Designing a minibinder for a SipL SPOCS domain

How can a small helical protein cover exposed hydrophobic side chains while also satisfying the polar and charged groups beside them? That is the problem posed by this site on a SipL SPOCS domain-containing protein from Erysipelotrichales, where strands, loops and a helix form the surface.

Target sequence: MLINQNELEKLCKYLYPKLFDYKDIVLNNLEIKIDNYIHIKANLNYYNIDTKLKAIARIRVENEIIIDIKGVIKYGIINLDLNKVLKETVKDIPYLVINDESIIIDNEYIKDIKLKDEYVSIELK

Starting binder, 88 residues: NKLSIDEIAGKIQLIGQLKLMKKPLEKGPSVGFIEIIVEKMEKNENEQTKEFIKQLKKLVKELKKNPDKKEELRKSFIEYIKEELKKQ

Predicted starting complex, target first:
Amino acid sequence: MLINQNELEKLCKYLYPKLFDYKDIVLNNLEIKIDNYIHIKANLNYYNIDTKLKAIARIRVENEIIIDIKGVIKYGIINLDLNKVLKETVKDIPYLVINDESIIIDNEYIKDIKLKDEYVSIELK
Amino acid sequence: NKLSIDEIAGKIQLIGQLKLMKKPLEKGPSVGFIEIIVEKMEKNENEQTKEFIKQLKKLVKELKKNPDKKEELRKSFIEYIKEELKKQ
């Protein structure tokens, strides 16, 4: 299954409010660019503050899905570490584990994920 | 007396921090998120911001000790922010 950059942006925008019912964290805009990495830029409202997220990620598929990610959250005038904010934000979601460098997600259905220029390739089990 | 460039920059930073914290305290994000912000403010602390940062650290400690008083503590601190903004 092949998903291009625009399709991935639309899918993430559609899924975000359905998977994460955070009334005070609203995704306003999302830009995704794909080469050998995923480049993410987002505009959010995070507890009434206009917030900008900038990140770069890689995906590895093992027994778990591992997203190696780093970035910065500009919270008003202050830059915060992305992984610290993510860890605090999703601390009560049991299928997500956030450490200093990675997001780890339970994997039941995915055999492989490959990043190509301008698309992602997903192989199901 | 005239304020130095450092004193003017510090006052601007203080006003920015006071305004920044008012909105999230009204909405009630987790104390862990507030603590992340305070740790970043501490790294750029100066003579003008140090008392505000001290009061924020005190708020974090009180919120951790008294989770049942969360709303009261946040409202009281918002009033403190309003009074500090009037002084500027």

The target offers aromatic Y46, Y47 and Y75 and aliphatic I49, I77, I78, L80 and V85, alongside polar or charged D24, N48, N79, K84 and E88. The binder faces them with helix 1, helix 2 and the connecting loop. All structures and binding effects here are model predictions, so experiments might show something different.

Each variant is built on and compared with the template, meaning the best design so far. Residues belong to the binder unless marked as the target's.

1. What does S30->T do in the connecting loop? It scores above the starting design and becomes the template. Threonine keeps serine's hydrogen bond to target E88 and adds a methyl group. Elsewhere, E26 and the K23 backbone gain hydrogen bonds to target N48, and P24 meets target Y47, while the K27 salt bridge to target D24 and the M41 contact with target I78 disappear. The branched side chain may settle the loop and reposition helix 1.

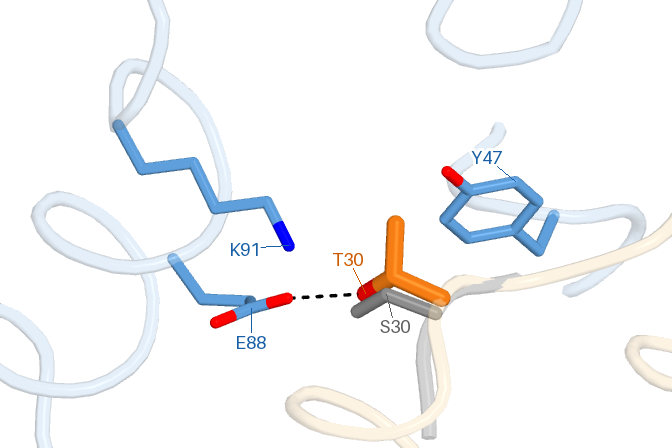
S30->T beside target Y47, E88 and K91, with the old side chain in gray, the new one in orange and target residues in blue. Here and below, any dashes link polar atoms that lie close in one sampled model; only those that persist from model to model count as bonds in the text.

2. Does K70->A in helix 4 matter? It brings a predicted loss, so lysine stays. Neither residue has a lasting contact with the target, yet the hydrogen bonds to target N48 vanish, P24 shifts from target Y47 to Y75, and M41 regains target I78. Any effect is presumably indirect.

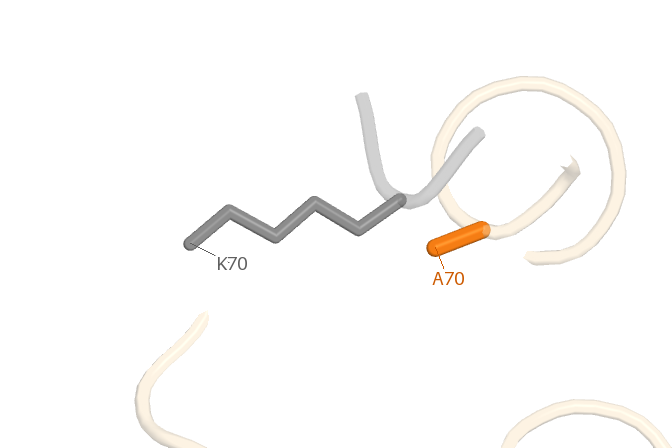
K70->A, with no target residue near enough to draw.

3. How does E39->W in helix 2 fare? The modelled interaction gets weaker, and the substitution is dropped. Glutamate forms a salt bridge with target K84, whereas the uncharged indole only grazes it. Losing that charge pair, along with the hydrogen bonds to target N48, probably outweighs the restored salt bridge from K27 to target D24.

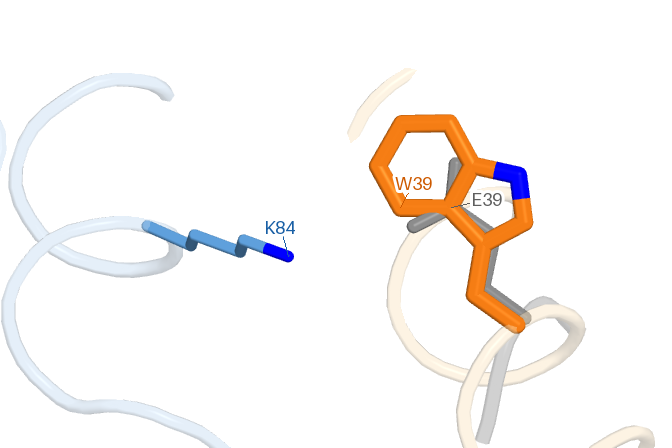
E39->W next to target K84.

4. What follows from L18->Y and L20->I in helix 1, with Q48->E in a loop? This variant scores far below the template and is set aside. Binder positions 18 and 48 have no persistent target contacts before or after. L20 lies against target I49, Y75 and I78, while isoleucine, branching nearer the backbone, trades target I49 for I77. The hydrogen bonds to target N48 also go. Altered packing is a plausible cause, but the substitutions are not tested separately.

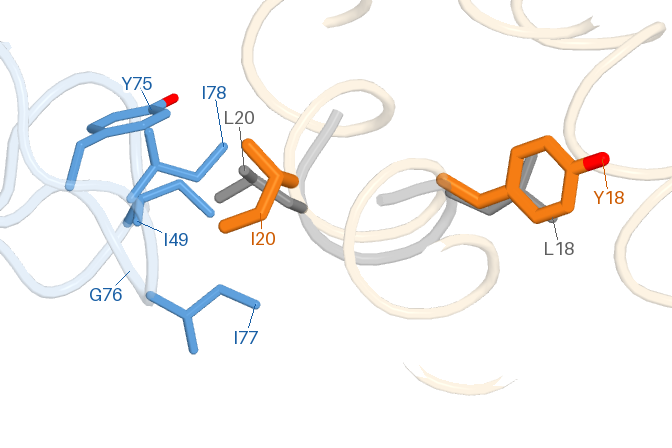
L20->I and L18->Y with target I49, Y75, I77 and I78.

5. What happens with I37->L in helix 2? Predicted binding is about the same, and the template keeps isoleucine. Both isomers touch target Y75, but leucine exchanges target I78 for L80, and I36 picks up target E88. One hydrophobic contact seems to compensate for another.

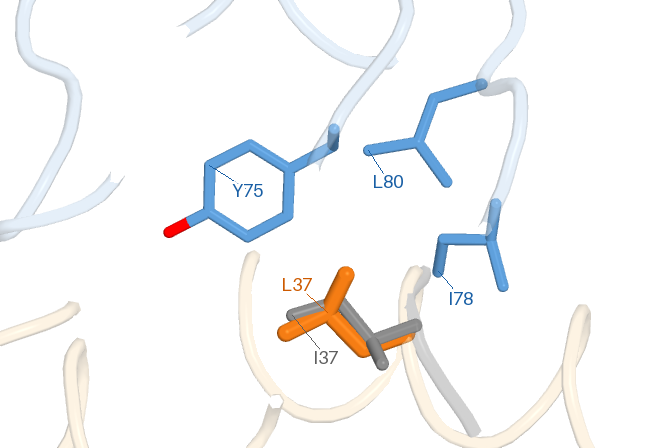
I37->L among target Y75, I78 and L80.

6. How does helix 1 respond to P24->A? The result is a better predicted binder and the new template. Proline rests on target Y47 and I49, while alanine only brushes these and target Y75. K40 also loses target I78. The contacts do not explain the gain, though alanine may help by supplying the backbone NH and helical preference that proline lacks.

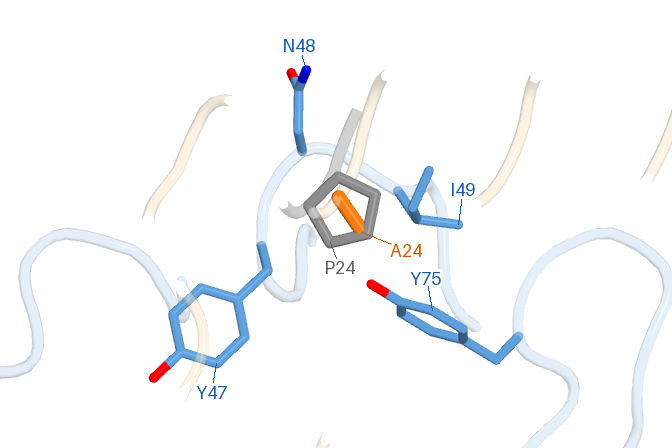
P24->A facing target Y47, N48, I49 and Y75.

7. What comes of combining K27->N, P29->M and I36->Q in and around the connecting loop? The predicted loss is large, and none is kept. In the template, K27 touches target D24, Y47 and N48, P29 sits on target Y47, and I36 covers target L80, K84 and V85. The variant cannot be placed reliably, so its contacts are unknown. A looser loop or a polar amide on hydrophobic surface could contribute.

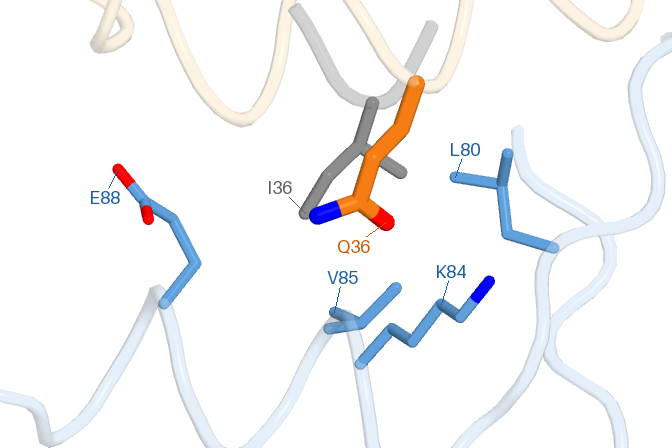
I36->Q with target L80, K84, V85 and E88.

8. Does D6->E, early in helix 1, make a difference? It scores below the template, so aspartate remains. The charge is unchanged and neither side chain steadily engages the target, leaving the result unexplained by contacts.

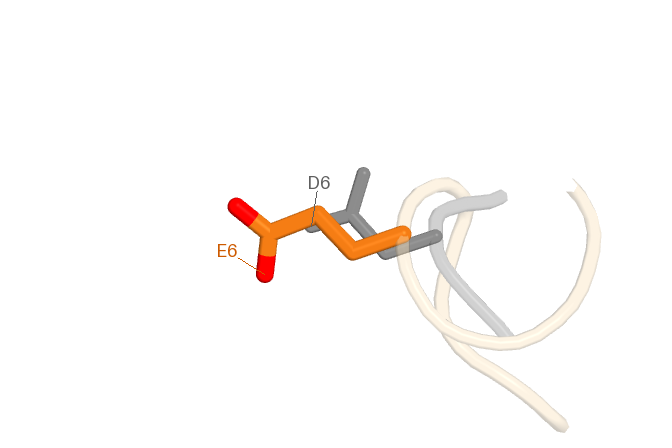
D6->E, with no target residue within drawing distance.

9. What about A24->Y in helix 1 with F33->L and K40->I in helix 2? Together they make a far poorer predicted binder, which is discarded. In the template, A24 makes only light contact, F33 nestles among target Y46, Y47, Y75, L80 and V85, and K40 lies along target N79 and L80. No dependable arrangement emerges for the variant. Crowding at position 24 and loss of the ring at 33 are both possible causes.

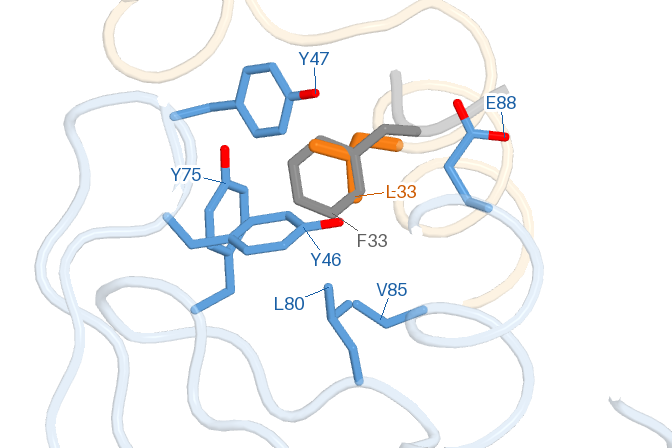
F33->L amid target Y46, Y47, Y75, L80 and V85.

10. What is the effect of G28->W in the connecting loop? The modelled interaction weakens, and glycine is retained. Glycine skims target Y47, but tryptophan finds no stable partner. F33 loses target Y47 and I37 loses target I78, despite gains elsewhere, including a K27 salt bridge to target D24. The loop may need a backbone shape that glycine adopts more easily.

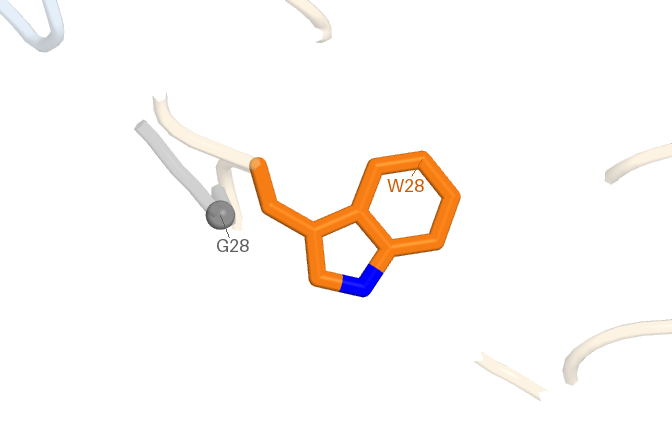
G28->W, with no target residue close enough to show.

11. How do Q17->M and L20->A in helix 1 work with K40->R in helix 2? They score far below the template, which stands. Position 17 still only grazes target I77. Arginine adds contact with target I78 and a hydrogen bond to the backbone of target N79. Alanine, however, gives up target Y75 and I78 and scarcely reaches target I49. Lost leucine packing is a likely, though unisolated, cause.

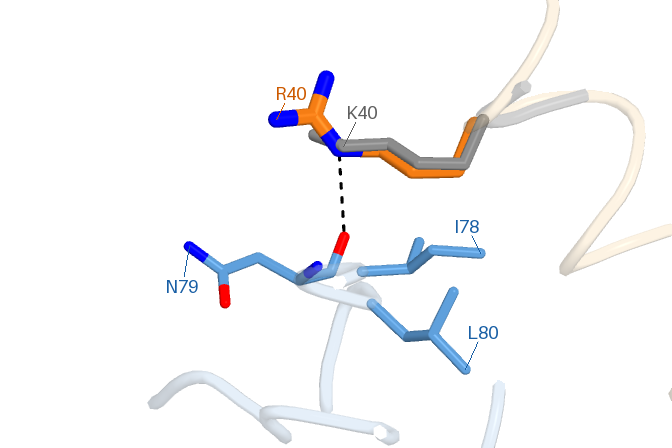
K40->R alongside target I78, N79 and L80.

12. What does adding a hydroxyl through F33->Y do? It produces a large predicted loss, so phenylalanine stays. Its ring is surrounded by target Y46, Y47, Y75, L80 and V85, whereas the tyrosine variant has no trustworthy bound position. This pocket probably lacks the room or the hydrogen-bond partner that a buried hydroxyl needs.

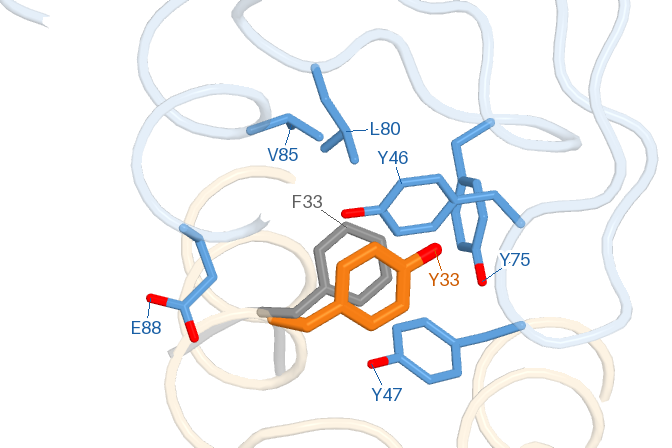
F33->Y laid onto the template's pose, with target Y46, Y47, Y75, L80 and V85.

13. Where do I5->P and Q17->Y in helix 1, plus K40->Q in helix 2, lead? They give a predicted gain, and all enter the template. Position 5 has no regular target contact either way. Q17 only brushes target I77, but tyrosine lies against target I77 and I78. Q40 keeps target L80 and swaps target N79 for I78, which M41 now touches in place of I37. Broader cover of these isoleucines may help, although no substitution can be credited alone.

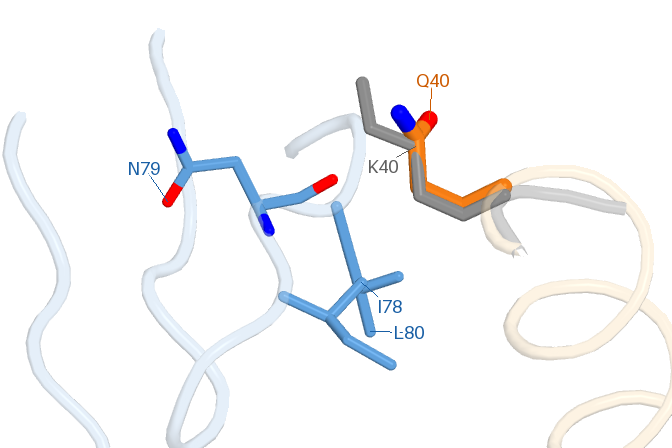
K40->Q beside target I78, N79 and L80.

14. Does Q40->H change the picture? The variant scores about level with the template, and glutamine stays. Histidine preserves contact with target I78 and L80 and adds a hydrogen bond to the backbone of target N79. That bond may merely repay the cost of displacing water.

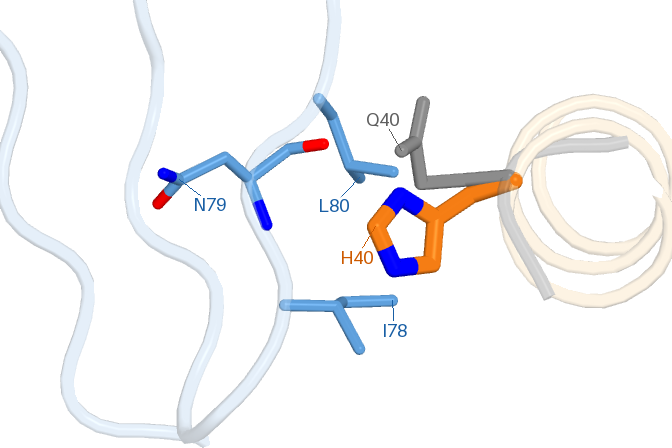
Q40->H near target I78, N79 and L80.

15. What if helix 1 carries L20->R, K23->W and K27->E? The modelled interaction gets much weaker, and the template is unchanged. The original residues cover target I49, Y75 and I78 and meet target D24, Y47 and N48, but the variant's placement is too uncertain to assign contacts. Putting a charge in leucine's hydrophobic seat may be costly, as may the added bulk at 23 or charge reversal at 27.

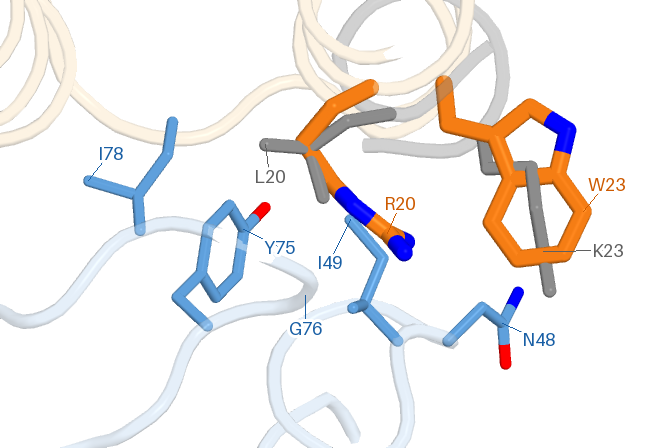
L20->R and K23->W with target N48, I49, Y75 and I78.

16. How does the binder take Y17->W, P29->L and F33->K, spread across both interface helices and their loop? It becomes a far poorer predicted binder, so none carries forward. Y17 normally covers target I77 and I78, P29 meets target Y47, and F33 fills the pocket. The variant yields no reliable complex. Burying lysine in place of phenylalanine is a chemically likely problem, though the other substitutions may share the blame.

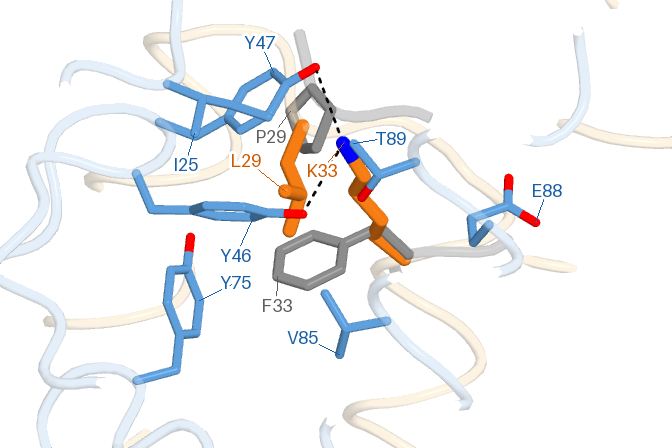
F33->K and P29->L with target Y46, Y47, Y75, V85 and E88.

17. What results from F33->T, I37->V and E39->Q in helix 2? A large predicted loss follows, leaving the template in place. Threonine only skims target Y46 and E88, abandoning the ring's broad packing. Valine keeps target Y75 and adds target L80, while glutamine loses the salt bridge to target K84. An underfilled pocket and a missing charge pair probably both matter.

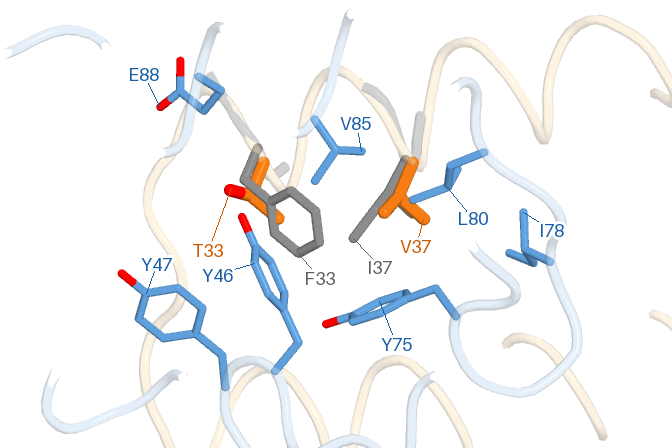
F33->T and I37->V facing target Y46, Y47, Y75, L80 and V85.

18. How does K23->Q in helix 1 compare? Predicted binding hardly moves, and lysine is kept. Both residues touch target I49 and bond to target N48 through their own backbone. Glutamine adds a hydrogen bond to the backbone of target N48, and A24 settles against target I49 and Y75. These additions bring no clear benefit, suggesting that the shared contacts suffice.

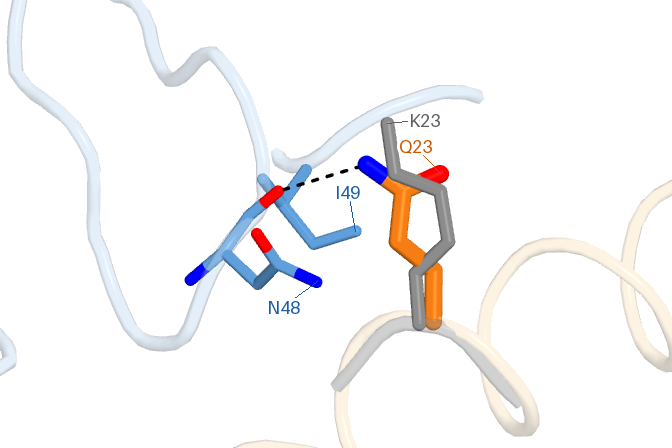
K23->Q next to target N48 and I49.

19. What do the loop substitutions K2->N and T30->S do alongside Q40->E? The variant roughly ties with the template and is not adopted. Position 2 remains without a steady target partner, serine preserves the hydrogen bond to target E88, and glutamate adds target N79 to the contacts with target I78 and L80. Threonine's methyl may matter less in this setting, or opposing effects may cancel.

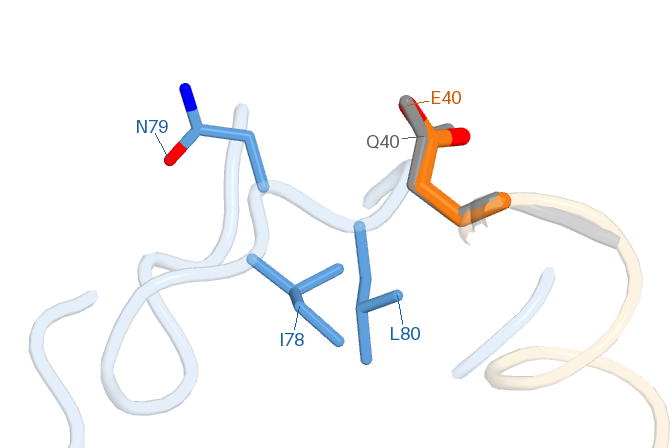
Q40->E alongside target I78, N79 and L80.

The best design is variant 13, which carries I5->P, Q17->Y, P24->A, S30->T and K40->Q. It scores far above the starting binder, and its interface is predicted with confidence.

Final sequence: NKLSPDEIAGKIQLIGYLKLMKKALEKGPTVGFIEIIVEQMEKNENEQTKEFIKQLKKLVKELKKNPDKKEELRKSFIEYIKEELKKQ

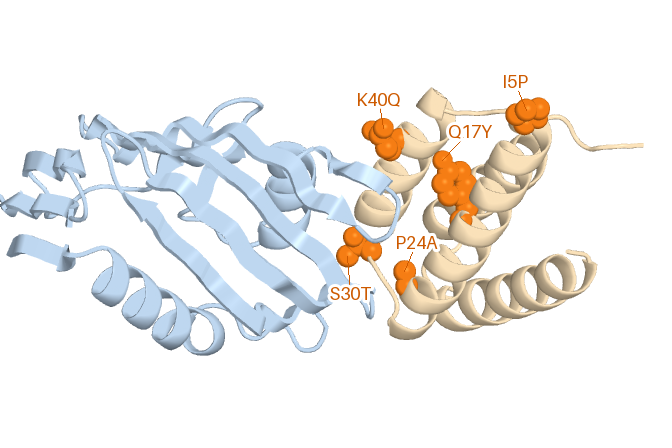
The whole final complex, with the target in pale blue, the binder in pale orange and side chains that differ from the start as orange spheres.

For this target, the predictions favor a closely fitted hydrophobic center. Phenylalanine at binder position 33 fills the pocket formed by target Y46, Y47, Y75, L80 and V85, where even tyrosine brings a large predicted loss. Leucine at 20 covers target I49, Y75 and I78, and tyrosine at 17 extends that cover to target I77, although the evidence for both comes from combined substitutions. P29, I36 and either isoleucine or leucine at 37 add to the packing.

Around that center, the predictions favor glutamate at 39 for target K84, a small hydroxyl side chain at 30 for target E88, and alanine over proline at 24. The higher-scoring designs also keep hydrogen bonds from E26 and the backbone at 23 to target N48, while position 40 accepts several polar side chains. The changes to avoid are tryptophan at 28 or 39 and shrinking, reshaping or charging the side chains at 20 and 33.